# Side-chain swaps in a minibinder against an IS200-like transposase

The target is a bacterial protein containing a transposase IS200-like domain.

Target sequence: MARPLRITTANIPLHVLDRGNNRQIIFRDEEDFIYFLKLLIKYKKEFKFKLYHICLMPNHIHLMIEPIIDGSLPRIMMRLTLAYSSYFNRRYRGVGHVWQGRYKNSIIDKDNYFIWCGLYIELNPLRAALVAKPEDWQFSSYNFYIFGKAHPLIEKVIDIDPYYYQGLGDTPERRQEKYRQYVNDVINEKFLKDTRNQLDKGVFGNEKFIREMKTRFKIRSLRSRGRPRKEEK

The site is made largely of loops, bordered by a few helix and strand residues. Facing it is a helical minibinder of 80 residues.

Starting binder sequence: MSILEELRRHAREHDGMAERLVGWEVLAKGSVLEAVRRAIEYYRGRSPELARFFERLLRHLEENPEDEEEAMEVIYNAPS

The predicted pose of the binder on its target:
């Protein structure tokens, strides 16, 4: 398995994935989901990161997060996962590690594909067949963006990015209507598969963005793949 | 093979089953029986074998309610 890209630069939005050890269930009931959301609210105050999209699944999490302090993402994720592990083990007398290991992250082309990555995150409960309609899963940001109204803790933890979402219209209602149009007009199995495949490769964006990010970060992590860039020397 | 051992086997063999059952239990506000009823409906037409298994599980849990906690413990720890 290739090593995930390590991105620690502030002010770059990232998709973050972390999962239960051996794909175990890490949220067994509503109290567990609520506890994790409360931790997110707590650490947003401490680290001041922005959280634009979220989906909490029974055995893994998706966050679209933008650190504001250089180098803070590893500390944010360590504090979240450690605090949650302590709660989980106390509640369930768990054995072994709660999380599979270090989170995985991917760079998001914020100028072109931010909303599409957000929709991918929010449609995971539908893709996993947990629900027949995305609005029935309360532990994602879907209802916040589609209806302007969601679970109270989701509303409290989500930062609207005025640049990306605000560009959908002049009012909250127009932005919500446009977001619904994207869901109705664009989302299909091919889109979801293609988006997952790009996120698995560490960069989600248009072809130019992908080349730029691979060059920028592949040079810094050259030994992870073993293929040198001959044009660069 | 007990029905709970069969549940463990199915959870190992069928990706996503455990995640779906927990999600359905959460949606049903902790009702294990309702989560199993949702499983029957979901697998009807997708996997007659699994639908029949969950029908058997539902009957077993209706007759042996003390097994509900163990059934979900099997699910919570799959696919290990």
């Amino acid at each position: 398995m290739a090593r995930p890209l390590r991105i620690t630069t502030a002010n770059i939005p990232l998709h973050v994935l972390d999962r239960g050890n051996n794909r175990q269930i890490i949220f067994r009931d509503e109290e567990d989901f609520i506890y994790f959301l409360k931790l997110l609210i707590k650490y947003k105050k401490e680290f001041k990161f922005k959280l634009y999209h979220i989906c909490l699944m029974p055995n893994h999490i998706h966050l679209m997060i933008e650190p504001i302090i250089d180098g803070s993402l590893p500390r944010i994720m360590m504090r979240l996962t450690l605090a949650y592990s302590s709660y989980f083990n106390r509640r369930y007398r768990g054995v072994g590690h709660v999380w599979q290991g270090r989170y995985k992250n991917s760079i998001i082309d914020k100028d072109n594909y931010f909303i599409w990555c957000g929709l991918y995150i929010e449609l995971n409960p539908l893709r996993a067949a947990l629900v027949a309609k995305p609005e029935d899963w309360q532990f994602s940001s879907y209802n916040f963006y589609i209806f302007g109204k969601a679970h109270p803790l989701i509303e409290k933890v989500i930062d609207i990015d005025p640049y990306y979402y605000q560009g959908l219209g002049d009012t909250p209602e127009r932005r919500q209507e446009k977001y619904r149009q994207y869901v109705n007009d664009v989302i299909n199995e091919k889109f979801l598969k293609d988006t997952r495949n790009q996120l698995d490769k560490g960069v989600f964006g248009n072809e130019k963005f992908i080349r730029e990010m691979k060059t920028r970060f592949k040079i810094r992590s050259l030994r992870s793949r073993g293929r040198p860039r001959k044009e660069e020397k | 093979m007990s029905i709970l051992e069969e549940l463990r086997r199915h959870a190992r063999e069928h990706d996503g089953m455990a995640e779906r059952l927990v999600g359905w239990e959460v949606l049903a506000k902790g009702s294990v029986l309702e989560a199993v009823r949702r499983a029957i409906e979901y697998y009807r037409g997708r996997s007659p074998e699994l639908a029949r298994f969950f029908e058997r599980l539902l009957r077993h849990l209706e007759e042996n309610p003390e097994d509900e906690e163990e059934a979900m413990e099997v699910i919570y720890n799959a696919p290990s």

Three stretches of the target supply most of the site: Asn22 to Phe33, Met57 to His60, and Ala128 to Phe139. All structures and binding outcomes described here come from computation, not from measurement. Each mutant is built from and compared with the working design, meaning the best one so far, which at first is the starting binder.

1. Problem: What happens when the binder takes G23S and L27F in helix 2, along with E73A in helix 5? Solution: Predicted affinity decreases sharply. In the working design, Gly23 lies just within reach of target Pro58, Leu130 and Trp137, Leu27 rests against target Trp137, and Glu73 forms a salt bridge with target Arg28. The mutant has no reliable modelled pose. Larger side chains may crowd the face of helix 2, but the three swaps cannot be judged separately. None is kept.

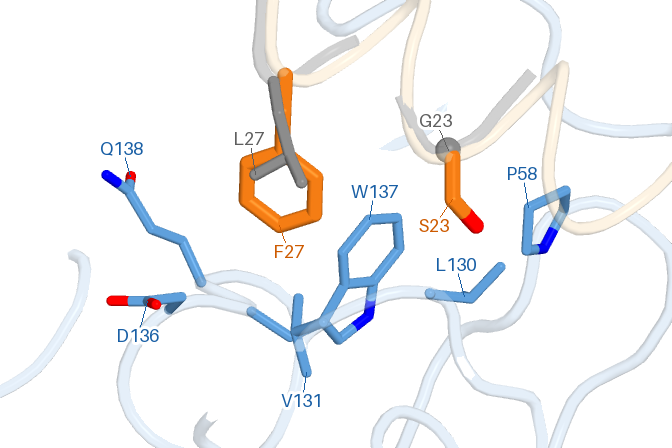
Binder swaps L27F and G23S are overlaid on the earlier pose, with old side chains in gray, new ones in orange, and target residues including Pro58, Leu130 and Trp137 in blue. These views use one predicted model apiece and draw its polar contacts as dashes; the text goes by what most predictions agree on, which may be fewer bonds.

2. Problem: How does W24Y, which exchanges one aromatic residue for another in helix 2, affect the complex? Solution: Predicted binding is far weaker. Binder Trp24 makes a hydrogen bond to the backbone of target Leu130, and with tyrosine there the binder cannot be placed with confidence. Tyrosine can also donate a hydrogen bond, but its hydroxyl sits differently from the indole NH, so it probably cannot reproduce the fit. Trp24 stays.

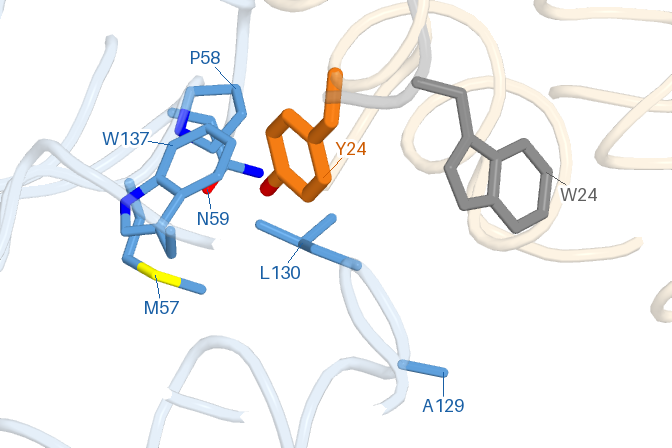
W24Y is overlaid on the earlier pose near target Pro58, Ala129, Leu130 and Trp137.

3. Problem: What follows from V22S and G23F in helix 2, combined with P79R in the binder's terminal loop? Solution: This mutant is inferior by the score. Binder Val22 touches target Ile25, Arg28 and Pro58, whereas serine keeps only Ile25. The new Phe23 spreads over target Ile25, Met57, Pro58, Asn59, Ala128 and Leu130. Binder Arg79 trades proline's packing against target Arg23 for a hydrogen bond to its backbone and contact with target Gln24. The pose shifts: binder Val26 and Leu27 find new partners, but Glu19 loses its packing against target Pro58 and Asn59, and binder Arg20 loses its bond to the backbone of target Ala128. The new contacts apparently do not repay those lost, and the swaps are dropped.

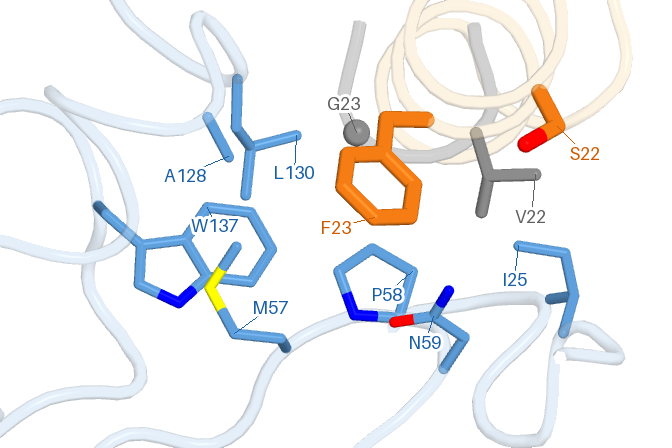
G23F and V22S are shown with target residues including Ile25, Pro58, Asn59 and Leu130.

4. Problem: What does V22W, a much larger hydrophobic residue in helix 2, do on its own? Solution: It is predicted to destabilize the complex severely. Valine nestles among target Ile25, Arg28 and Pro58, while the tryptophan mutant yields no trustworthy pose. The space is probably too tight for an indole ring, and Val22 remains.

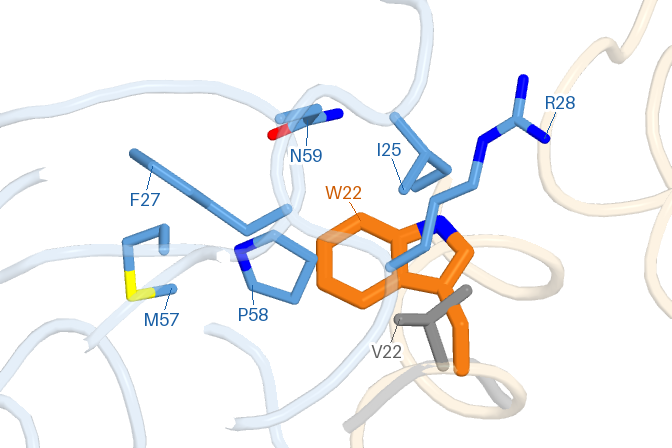
V22W is superimposed on the earlier pose beside target Ile25, Phe27, Arg28 and Pro58.

5. Problem: How does the binder fare with W24A in helix 2, P48A in helix 4 and Y76F in helix 5? Solution: Predicted affinity decreases greatly. Before the swaps, Trp24 bonds to the backbone of target Leu130, Tyr76 leans on target Ile25 and Arg28, and binder Pro48 has no consistent partner. Afterward, the pose is uncertain. Losing the indole is a reasonable suspect given W24Y, though the missing tyrosine hydroxyl or proline could also matter. The working design is unchanged.

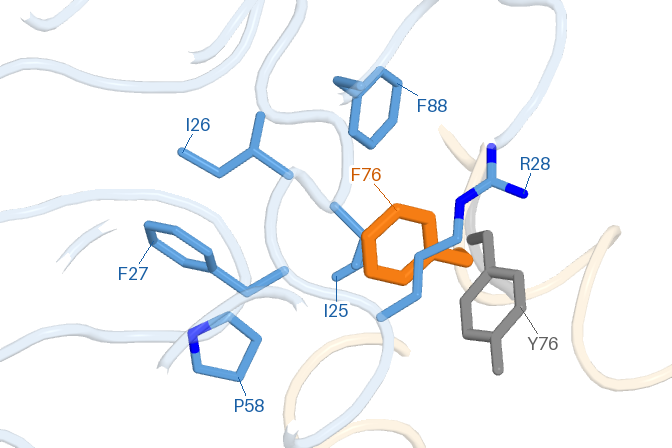
Y76F is laid over the earlier pose near target Ile25, Phe27, Arg28 and Pro58.

6. Problem: What is the effect of V26N, which puts a polar amide in helix 2? Solution: The mutant is far inferior by the score. Binder Val26 lies against target Asp29 and Phe33, and no dependable pose emerges with asparagine. A likely reason is that an amide gives up favorable contact with water when pressed against a phenyl ring, a cost valine does not pay. Val26 is retained.

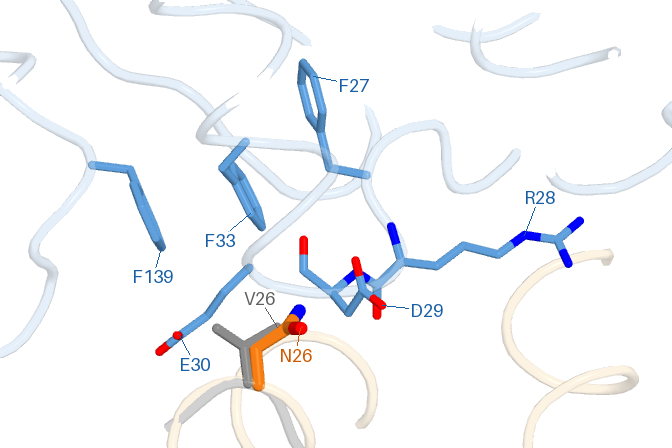
V26N is overlaid on the earlier pose with target Asp29, Glu30, Phe33 and Phe139.

7. Problem: What comes of I75V, which shortens a helix 5 side chain by one carbon? Solution: Predicted affinity increases. Both isoleucine and valine only graze target Ile25, so the local contacts do not explain the result. Elsewhere, binder Glu19 gains a hydrogen bond to target His60, binder Leu27 reaches target Val131, and the backbones of binder Ser80 and target Asn22 bond to each other. Binder Val26 loses contact with target Asp29. The smaller residue may let the binder settle a little differently. I75V enters the working design.

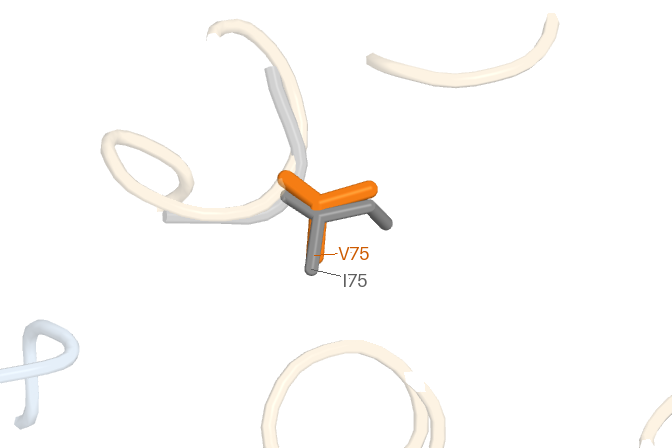
I75V is shown on the binder, with no target residue near enough to be drawn.

8. Problem: How does the complex respond to L27V, a shorter branched residue in helix 2? Solution: Predicted binding is stronger. Leucine touches target Val131 and Trp137. Valine keeps only Trp137, which binder Val26 now reaches too. Binder Glu19, Arg20 and Trp24 lose their hydrogen bonds to target His60, Ala128 and Leu130, respectively, and Trp24 bonds instead to the backbone of target Ala129. Less bulk may seat the helix better against target Trp137, which would also fit the result for the mutant containing L27F. L27V is carried forward.

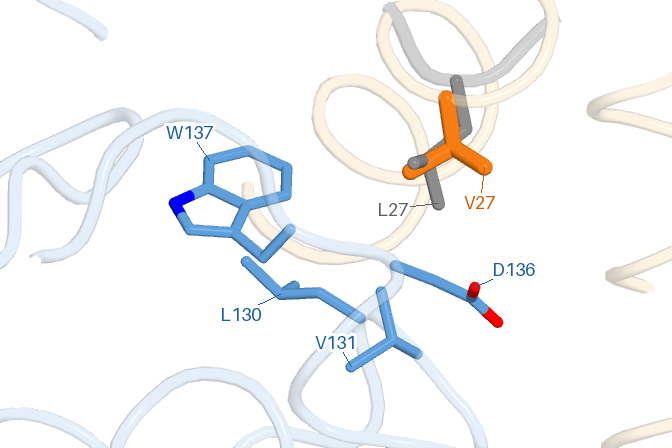
L27V appears beside target Leu130, Val131, Asp136 and Trp137.

9. Problem: What does D15E, which lengthens an acidic residue in a binder loop, do to the complex? Solution: Predicted affinity is essentially unchanged. Aspartate only brushes target Lys230, and glutamate only brushes target Arg23. Both neighbors are positively charged, but neither contact amounts to a salt bridge, which may explain the indifference. Asp15 stays.

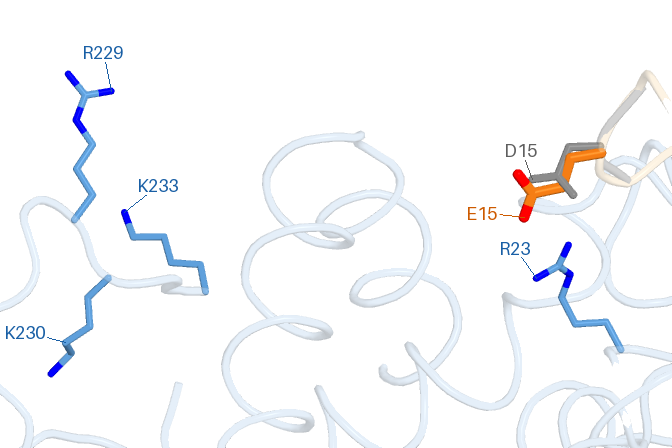
D15E is shown with target Arg23, Arg229, Lys230 and Lys233.

10. Problem: What results from E19L and W24A in helix 2, together with Y76W in helix 5? Solution: The combination is predicted to destabilize the complex greatly. In the working design, Glu19 meets target Pro58 and Asn59, Trp24 bonds to the backbone of target Ala129 while covering Leu130, and Tyr76 rests on target Arg28. The mutant's placement is too uncertain to read new contacts from. Another loss of Trp24 fits the earlier pattern, although the other swaps may share the blame. All three are set aside.

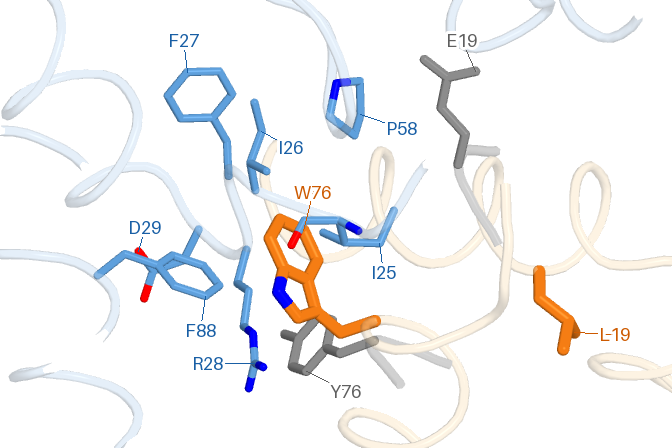
E19L and Y76W are superimposed on the earlier pose near target Ile25, Arg28, Asp29 and Pro58.

11. Problem: How do E25Y in helix 2, E69K in helix 5 and S80T at the binder's end work together? Solution: They are predicted to stabilize the complex. Binder Glu25 skims target Arg28, and tyrosine skims both Arg28 and Asp29. Binder position 69 has no lasting contact either way, and position 80 stays at the fringe of target Asn22. The clearest change is that binder Val26 regains target Asp29. Removing two negative charges might ease the approach to target Asp29 and Glu30, but no single swap can be credited. All three join the working design.

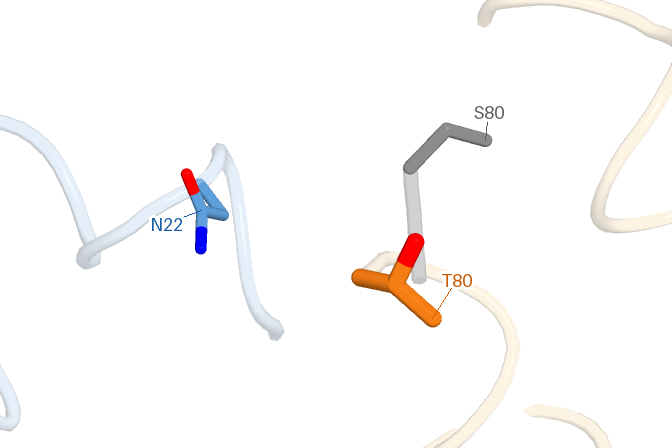
S80T is shown near target Asn22, with the earlier binder laid onto the new pose.

12. Problem: What happens with E73D, which keeps a negative charge in helix 5 on a shorter side chain? Solution: The mutant is about level by the score. Glutamate forms a salt bridge with target Arg28, while aspartate makes no persistent contact with the target. The bridge seems to contribute little, as is common when water competes for both charges. The working design keeps Glu73.

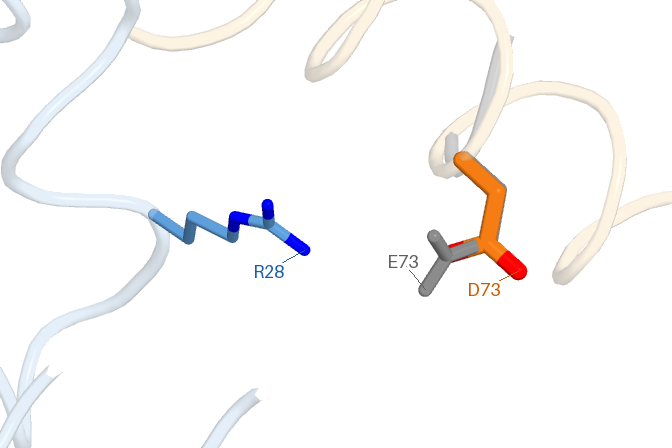
E73D is drawn with target Arg28.

13. Problem: What is the effect of Y42R, which replaces an aromatic ring in helix 3 with a charged chain? Solution: Predicted binding is about as strong as before. Tyrosine lies against target Ala129, and arginine hardly reaches it. This suggests that the binder depends little on that contact. The swap is not adopted.

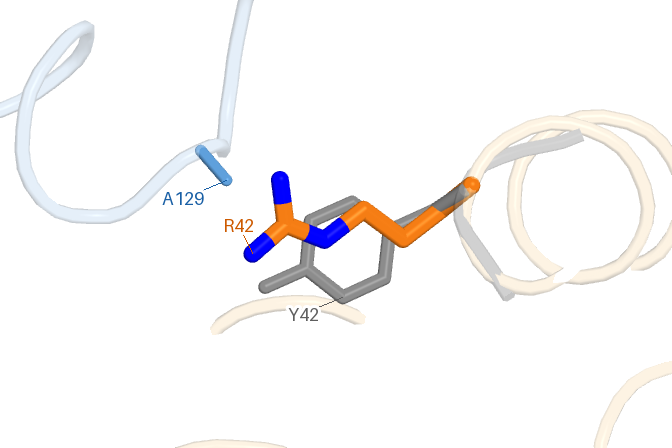
Y42R is shown next to target Ala129.

14. Problem: How does E19H, which replaces a carboxylate with an imidazole in helix 2, compare? Solution: Predicted affinity holds roughly steady. Histidine preserves glutamate's contacts with target Pro58 and Asn59, adds Leu130, and makes a hydrogen bond to Asn59. Binder Lys29 also gains a salt bridge with target Glu30, while binder Thr80 bonds to the backbone of target Arg23 and touches Ile25. The contacts do not explain why these additions bring no gain. Glu19 remains.

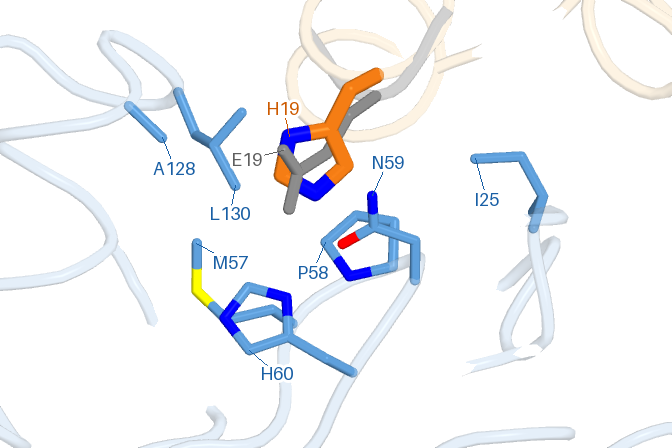
E19H appears among target residues including Pro58, Asn59, His60 and Leu130.

15. Problem: What does E73Q, which removes a helix 5 charge but preserves side-chain length, do to the complex? Solution: It is predicted to leave stability much the same. The salt bridge with target Arg28 gives way to a glancing contact. Together with E73D, this suggests that the bridge is dispensable in this working design. The swap is not carried forward.

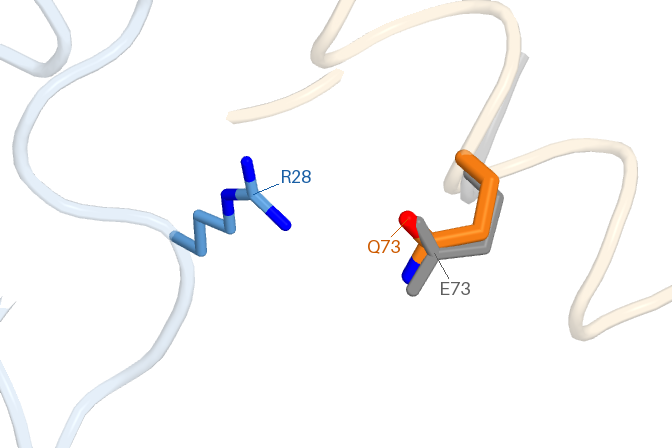
E73Q is shown beside target Arg28.

The best design overall is mutant 11, which differs from the start by E25Y, L27V, E69K, I75V and S80T. Its predicted binding is far stronger than that of the starting binder, and its interface is modelled with confidence.

Final binder sequence: MSILEELRRHAREHDGMAERLVGWYVVAKGSVLEAVRRAIEYYRGRSPELARFFERLLRHLEENPEDEKEAMEVVYNAPT

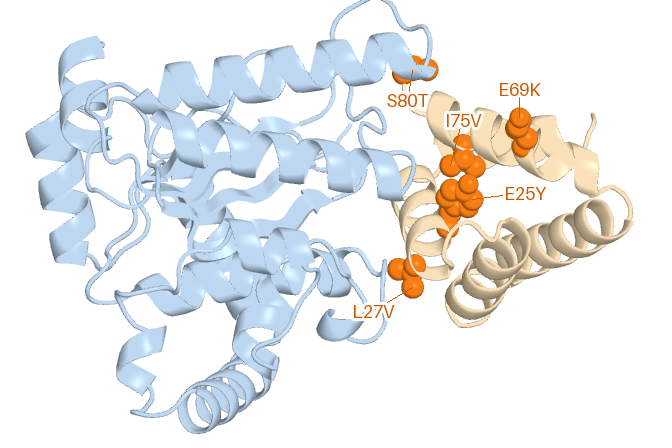
The whole final complex is shown with the target in pale blue, the binder in pale orange, and side chains that differ from the start as orange spheres.

Against this target, the predictions favor an interface carried by binder helix 2. They favor tryptophan at position 24, where it covers target Leu130 and bonds to the neighboring backbone. They also favor compact hydrophobic residues nearby: Val22 against target Ile25, Arg28 and Pro58; Val26 against target Asp29, Phe33, Trp137 and Phe139; and Val27 against target Trp137. Binder Arg20 adds contact with target Ala129 and Leu130, and binder Tyr76 lies against target Arg28 and bonds to its backbone. Keeping Gly23 and Tyr76 looks prudent, though each is changed only alongside other swaps.

Away from this center, the predictions prefer binder Val75 and, as a group, Tyr25, Lys69 and Thr80. They tolerate histidine at position 19, arginine at 42, and aspartate or glutamine at 73. They argue against replacing Trp24, placing a bulky ring at position 22 or putting a polar amide at position 26, and they show that added contacts alone do not ensure stronger predicted binding.